The target is a bAvd-like domain-containing protein from Candidatus Kaiserbacteria, and the sequence here may be one domain of it. Its site is mostly helical, a hydrophobic surface with polar and charged residues alongside.

Target sequence: MRPSDGFDLPIFHSAYQLLLSVHARTGKFPKQDRYTIGERLQVLAMDFLGFIIRANAVRGDGRRELLSEASVTLDLFKVMLRLANDTKALPEKGYLDLANQSREIGRQLGGWIKST

Starting nanobody (VHH): QVQLVESGGGLVQAGGSLRLSCAASGATDSLVLMTWFRQAPGKEREFVAAVLKLLDFKTYLPSVKGRFTISRDNAKNTVYLQMSSLKPEDTAVYYCGGFTLDGGSPSGSADYWGQGTQVTVSS

The two are predicted to dock like this:
């Protein structure tokens, strides 16, 4: 019998905070980048959170599959962060902040995958 | 601190529509995520849909995507589940869930659940 699996998981909190941070920083992108690179970053952060929400709601192989999709989504998000910084849409300070949050989320996700 | 009350359930023929409502009261400003789950007799509870307050982001159980729509009315502190093209396999008790990051829990998060509303789809 598993303990309660409500939305008090640390990874849910971290993913929500990442989304808040992405929303705030992409709002400061140059206009040409907001609805391209910025929108893509927002979509990836939202998709990641969606996979976490769904993974919390299922067990077994279904959960493993959803967590794997979350991992791929997080990897794509990190690539897009680098692109946003390389193209000057995202300043270095914002890049480091989001990258650090993503790295921590990756550690939490790895732990969840290992225990599933 | 947060109370959730579902309504709108009932009996409907296959192919029909229903709209479920979930009225939230109490410390509702801290609700960051609202969900619908369902449970048929003898089966495990199943995720149906969720909506985040931020960006109105929505996600759905694949089998209901395209048929069900979750939405929020922030002025009324109410979340809806518009169900269309209903099938007998949609028959279940539908539960509304709400989640906060600072709803009075020492951990800074908490979850709340309603009592459920019955949806029955006849063939």
């Amino acid at each position: 019998m598993r303990p309660s699996d409500g939305f008090d998981l640390p990874i849910f909190h971290s993913a929500y905070q990442l989304l808040l941070s992405v929303h705030a920083r992409t709002g400061k992108f140059p206009k040409q980048d907001r609805y391209t690179i910025g929108e893509r970053l927002q979509v990836l952060a939202m998709d990641f959170l969606g996979f976490i929400i769904r993974a919390n709601a299922v067990r077994g192989d279904g959960r493993r599959e959803l967590l794997s999709e979350a991992s791929v989504t997080l990897d794509l998000f990190k690539v897009m962060l680098r692109l946003a910084n390389d193209t000057k849409a995202l300043p270095e300070k914002g890049y480091l902040d989001l990258a650090n949050q993503s790295r921590e989320i990756g550690r939490q996700l790895g732990g969840w995958i290992k225990s599933t | 601190q947060v109370q959730l009350v579902e309504s709108g359930g009932g009996l409907v023929q296959a192919g029909g529509s229903l709209r479920l409502s979930c009225a939230a009261s109490g410390a509702t400003d801290s609700l960051v995520l609202m969900t619908w789950f369902r449970q048929a007799p003898g089966k495990e509870r199943e995720f149906v849909a969720a909506v985040l307050k931020l960006l109105d982001f929505k996600t759905y159980l694949p089998s209901v995507k395209g048929r069900f729509t979750i939405s929020r009315d922030n002025a009324k502190n109410t979340v809806y589940l518009q169900m269309s093209s209903l099938k007998p396999e949609d028959t279940a008790v539908y539960y509304c869930g709400g989640f906060t990051l600072d709803g009075g829990s020492p951990s800074g998060s908490a979850d709340y659940w309603g009592q459920g509303t019955q949806v029955t789809v006849s063939s």

Residues are numbered sequentially along each chain, not by an antibody scheme. All structures and effects come from computation, not from experiment.

At the start, the binder's CDR1 places V32 on target Y16 and L33 on target F7, F12 and I53. Its CDR2 residues L52, L54, L55 and F57 cover target Y16, L19, L20, H23, M46 and L49, while CDR3 and the framework add further packing. Each mutant is made from, and compared with, the best design so far, called the template.

## Mutant 1

With T59→E + G104→D, predicted binding is much stronger. In CDR2, T59 only grazes target R54, whereas glutamate lies against target G50 and R54 and forms a salt bridge with the arginine. Binder F57 also gains target I53. CDR3 position 104 has no stable contact either way, so the charge pair is the likelier cause, though the edits are not separated. This becomes the template.

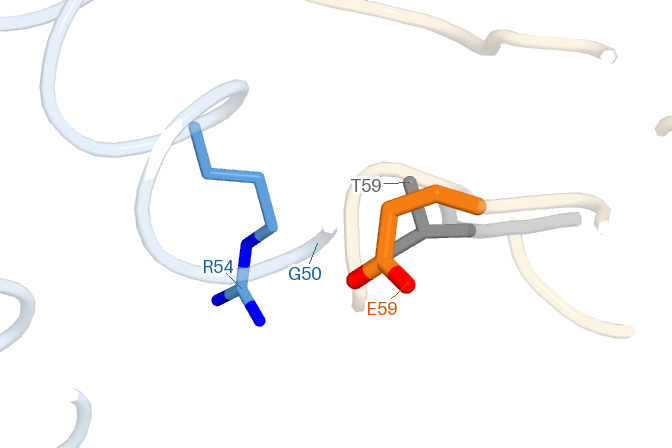
T59→E beside target G50 and R54, with the old side chain gray, the new one orange and target residues blue. Only one of the repeated predictions is pictured each time, with dashes for its possible hydrogen bonds; a bond that most other predictions lack is treated as absent in the text.

## Mutant 2

D111→L, in CDR3, is expected to give a weaker binder. The aspartate brushes target R2, while leucine rests on target F7 and makes backbone hydrogen bonds to G6 and F7. However, binder F47 and F57 lose some packing, and binder R45 approaches the like-charged target R59. These costs may outweigh the local gain.

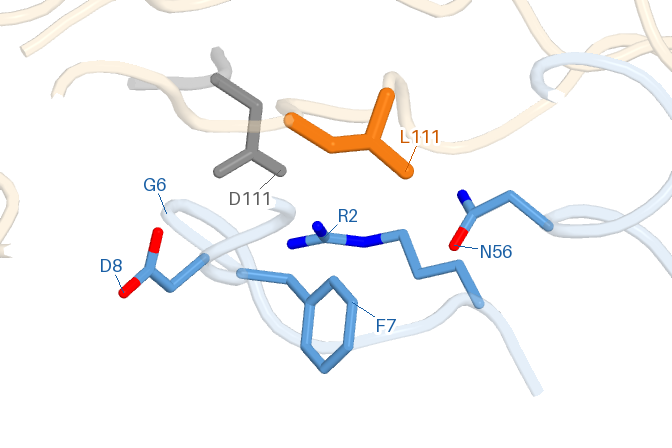
D111→L with target R2, G6, F7, D8 and N56.

## Mutant 3

Predicted affinity falls sharply with L33→F + D111→Q. Phenylalanine keeps leucine's partners, target F12 and I53, and glutamine reaches target F7 and the backbone of D5. Yet binder F57 leaves target L49 and G50, and binder E59 nears the acidic target D47. The larger ring may be displacing CDR2, but either edit could contribute.

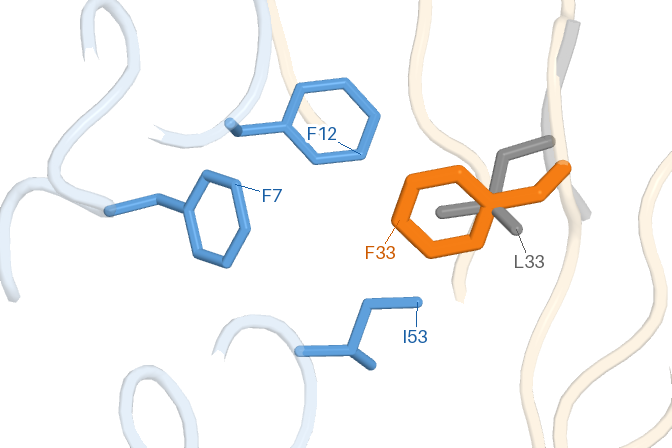
L33→F among target F7, F12 and I53.

## Mutant 4

L33→P + D56→E is far less likely to bind, by the model. The nanobody docks differently, with P33 on target V79 instead of F12 and I53, and CDR2 position 56 loses its faint touch on target M46. Proline restricts the backbone and lacks leucine's reach, which could explain the rearrangement.

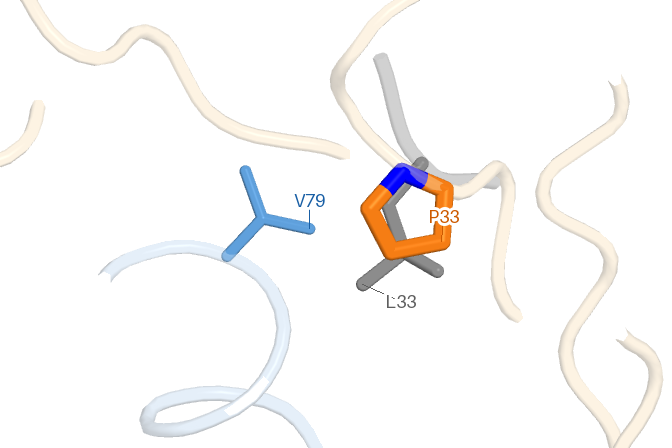
L33→P near target V79, with the old binder laid onto the new pose.

## Mutant 5

S107→G + G108→N, both in CDR3, makes predicted binding stronger. S107 only skims target L9, and neither new residue has a stable contact. The binder shifts, and its W113 leaves target R2 and P3. The contacts do not explain the gain, though moving a glycine may alter the loop's preferred shape. Both edits join the template.

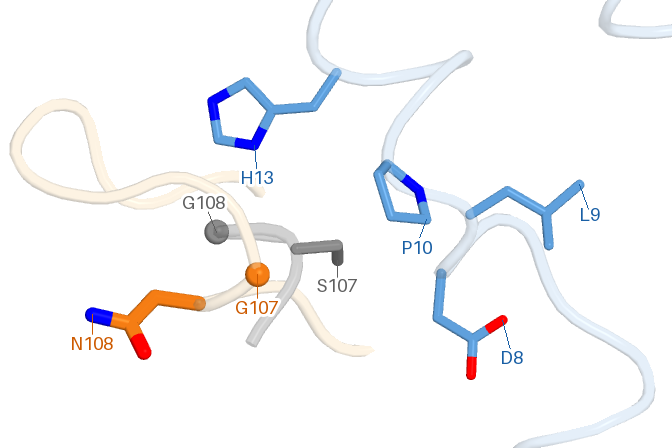
S107→G + G108→N with target D8, L9, P10 and H13.

## Mutant 6

F57→I + G107→Q is expected to be a much weaker binder, and the model cannot place it reliably. In the template, the F57 ring spans target M46, L49, G50 and I53, while G107 has no lasting partner. Isoleucine probably covers that helical face poorly, though losing glycine's flexibility may also matter.

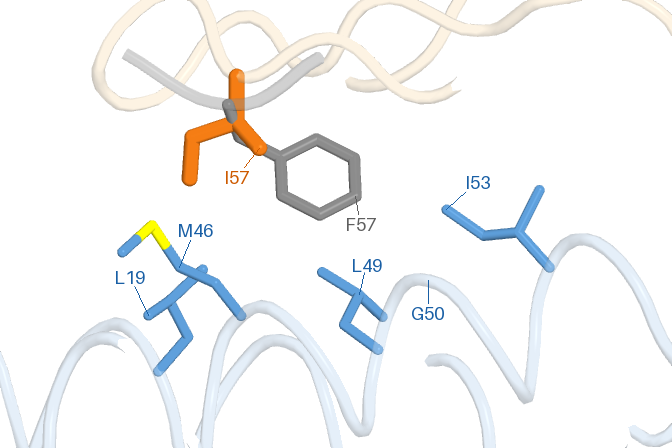
F57→I with target L19, M46, L49, G50 and I53.

## Mutant 7

After L52→R + D111→E, predicted affinity falls steeply, leaving no dependable structure. Binder L52 normally sits on target Y16 and L49, and binder D111 now hydrogen-bonds to the backbone of target G6. Forcing a charge into the hydrophobic patch is a plausible cause, but the longer acid may share the blame.

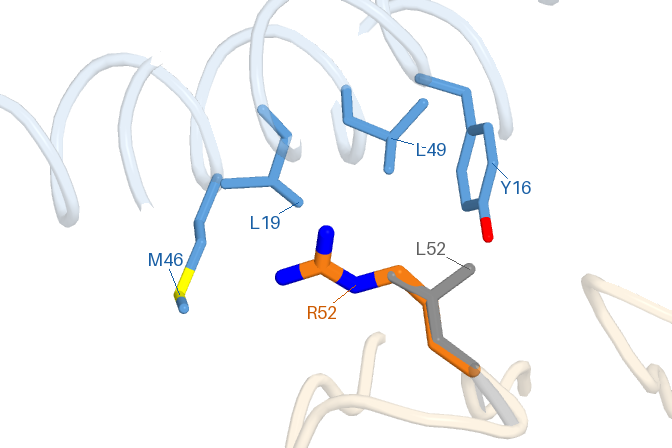
L52→R laid onto the template's pose, with target Y16, L19, M46 and L49.

## Mutant 8

The model finds L33→Y + D102→G much less likely to bind. Its placement is uncertain, so only the old contacts offer clues. Binder L33 lies against target F12 and I53, where tyrosine may be too bulky or polar. D102 has no stable contact, although glycine there could loosen CDR3.

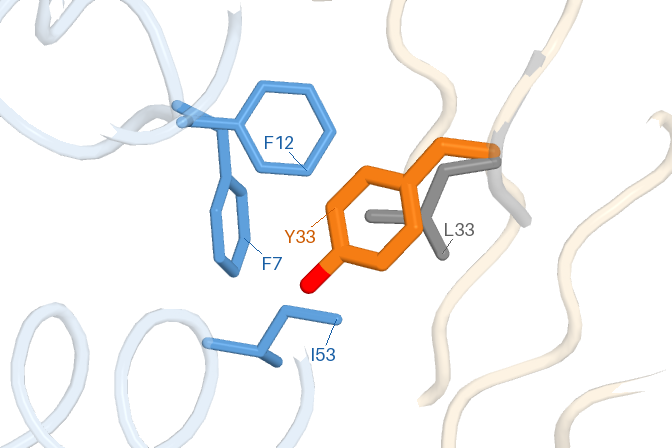
L33→Y laid onto the template's pose, with target F7, F12 and I53.

## Mutant 9

Predicted binding is far weaker for L33→F + F57→Y, and no trustworthy pose emerges. Both original side chains touch target I53, and both replacements are larger. Crowding there is one possible explanation, and burial of tyrosine's hydroxyl is another.

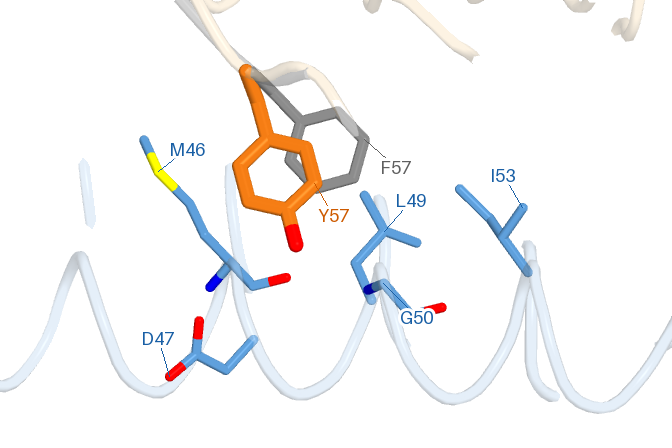
F57→Y laid onto the template's pose, with target M46, D47, L49, G50 and I53.

## Mutant 10

P106→V + Y112→F, in CDR3, leaves predicted affinity about unchanged. Valine reaches target H13 where proline had no partner, binder T35 picks up target F7, and position 112 stays unengaged. Added contacts need not improve a design, and the template stands.

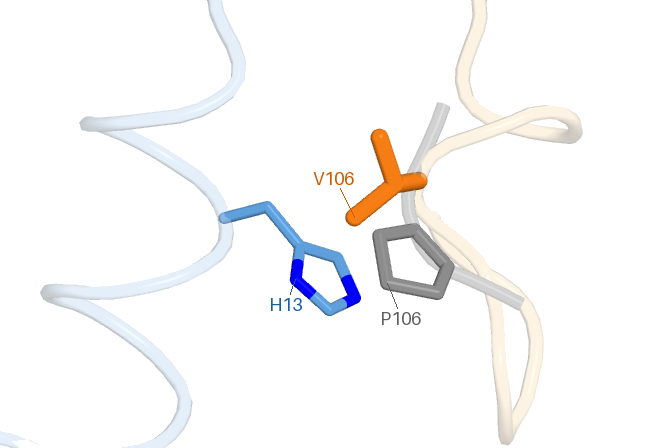
P106→V beside target H13.

## Mutant 11

With G103→S, predicted affinity falls. Neither residue at this CDR3 position holds onto the target, and binder W113 regains target P3. The contacts offer no clear reason, but the loop may need a backbone shape that glycine adopts more easily.

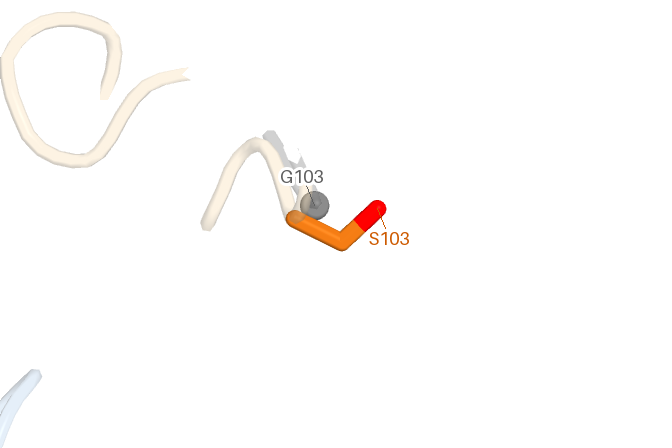
G103→S, with no target residue close enough to draw.

## Mutant 12

L33→W alone is expected to make a far weaker binder, with no reliable docking. This isolates position 33. Leucine fits against target F12 and I53, and tryptophan's double ring probably exceeds the space available, consistent with the earlier aromatic replacements.

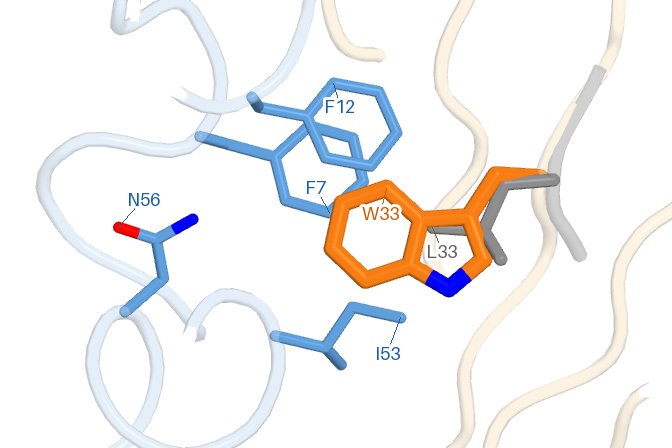
L33→W with target F7, F12, I53 and N56.

## Mutant 13

F57→V makes predicted binding much weaker. Valine keeps target M46 but gives up L49, G50 and I53. The binder shifts, and its E59 loses the salt bridge to target R54, while new contacts with target P3 and L20 fail to compensate. The broad ring appears both to cover the helix and to position the neighboring charge pair.

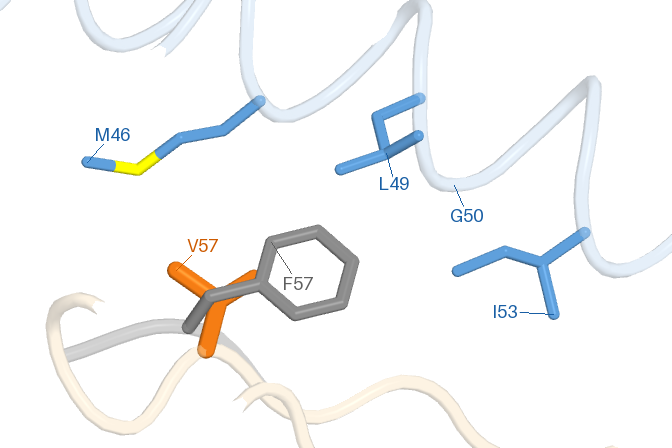
F57→V with target M46, L49, G50 and I53.

## Mutant 14

L54→P + F99→P is far less likely to bind, by the model, and its pose is unresolved. In the template, CDR2's L54 only brushes target Y16 and L20, while CDR3's F99 rests on target F7. Proline could distort either loop, and the effects cannot be separated.

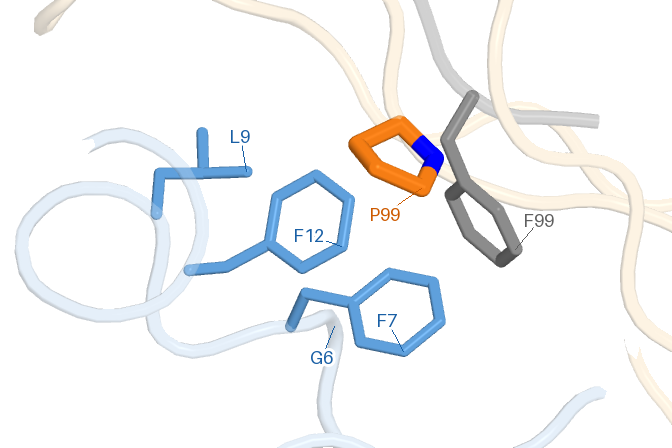
F99→P with target G6, F7, L9 and F12.

## Mutant 15

Predicted affinity falls a long way with E59→D. Aspartate keeps the salt bridge to target R54 but loses glutamate's packing against G50 and R54. Binder F57 also leaves target G50, and binder P62 leaves target R54. Charge alone seems insufficient, and glutamate's extra methylene probably lets pairing and packing coexist.

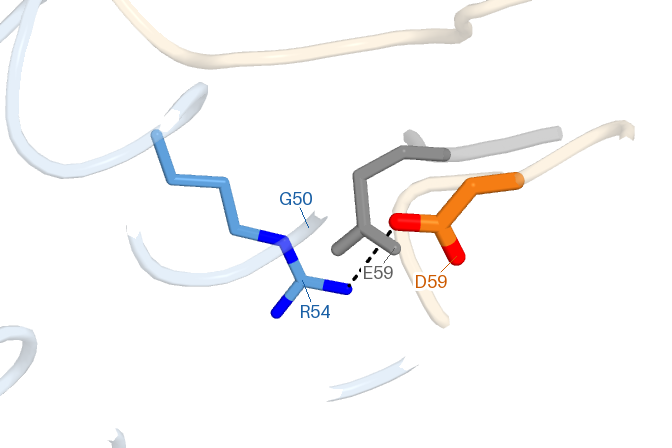
E59→D beside target G50 and R54.

## Mutant 16

F99→K is expected to produce a stronger binder. Phenylalanine lay on target F7, whereas lysine lies along target F12. The pose shifts and more of CDR3 engages: D104 meets target P10, P106 meets target W112, and the G107 backbone hydrogen-bonds to target N56. Binder F37 loses target A57. The benefit probably comes from this reseating, since no salt bridge appears for the lysine. K99 enters the template.

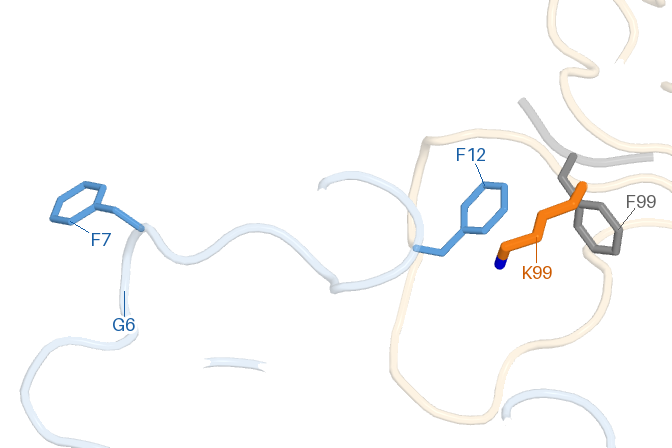
F99→K with target G6, F7 and F12.

## Mutant 17

For L33→I + G107→L, predicted binding is much weaker. Isoleucine still touches target F12 and I53, but position 107 loses its hydrogen bond to target N56. As the binder shifts, its V32 and L101 leave target F12, and its D104 leaves target P10. This suggests a disturbed CDR3, although isoleucine's different branching may contribute.

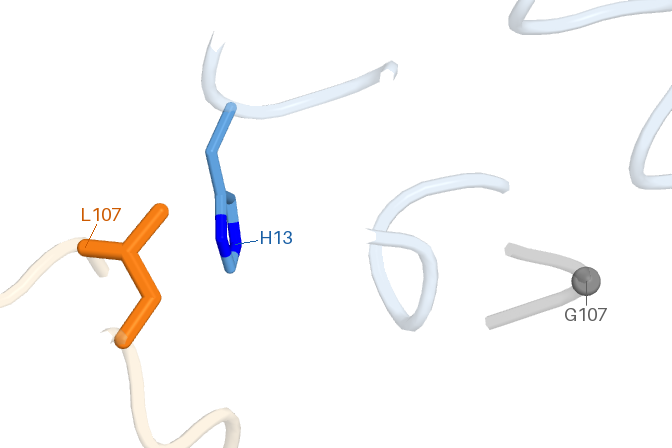
G107→L near target H13, with the old binder laid onto the new pose.

## Mutant 18

N108→Y + S109→T, in CDR3, is less likely to bind, by the model. Position 108 trades a glancing contact with target N56 for packing on target S4, while threonine keeps serine's partners, target N56 and A57. The accompanying shift takes binder D104 off target P10 and binder P106 off target W112, which may explain the decline.

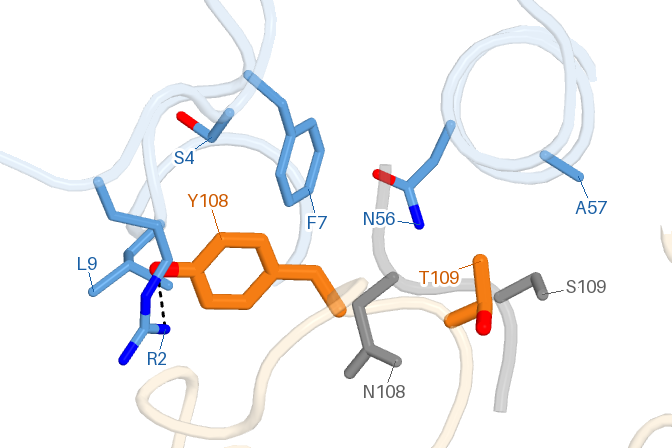
N108→Y + S109→T with target R2, S4, F7, L9, N56 and A57.

## What this target wants

The best design is mutant 16, carrying T59→E + F99→K + G104→D + S107→G + G108→N. Its predicted binding is much stronger than the starting design's, and its interface is modelled with confidence.

Final sequence: QVQLVESGGGLVQAGGSLRLSCAASGATDSLVLMTWFRQAPGKEREFVAAVLKLLDFKEYLPSVKGRFTISRDNAKNTVYLQMSSLKPEDTAVYYCGGKTLDGDSPGNSADYWGQGTQVTVSS

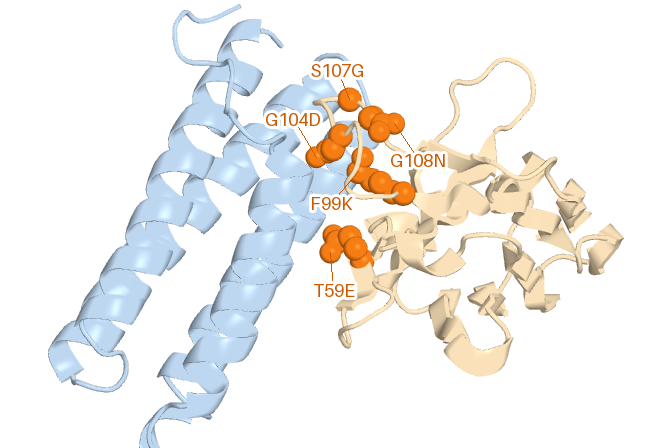
The final complex, with the target pale blue, the binder pale orange and side chains that differ from the start as orange spheres.

The predictions favor a closely fitted hydrophobic center. Binder L33 sits on target F12 and I53, binder L52 on target Y16 and L49, and binder F57 across target M46, L49, G50 and I53. The binder's V32, F47, L55 and L101 extend this surface. Beside it, position 59 is best served by glutamate, which has both the charge and the length for target R54.

In CDR3, the predictions favor lysine at 99 against target F12, glycine at 103 and probably glycine at 107. In that arrangement, binder D104 hydrogen-bonds to the backbone of target F12 and H13, and the loop reaches target N56 and W112.

The clearest things to avoid, by the model, are a very large residue at 33 and shorter ones at 57 or 59. Paired edits also caution, less directly, against other replacements at 33 and 57, a charge at 52, and proline at 33, 54 or 99. New contacts at the edge are not favored when they unseat existing packing.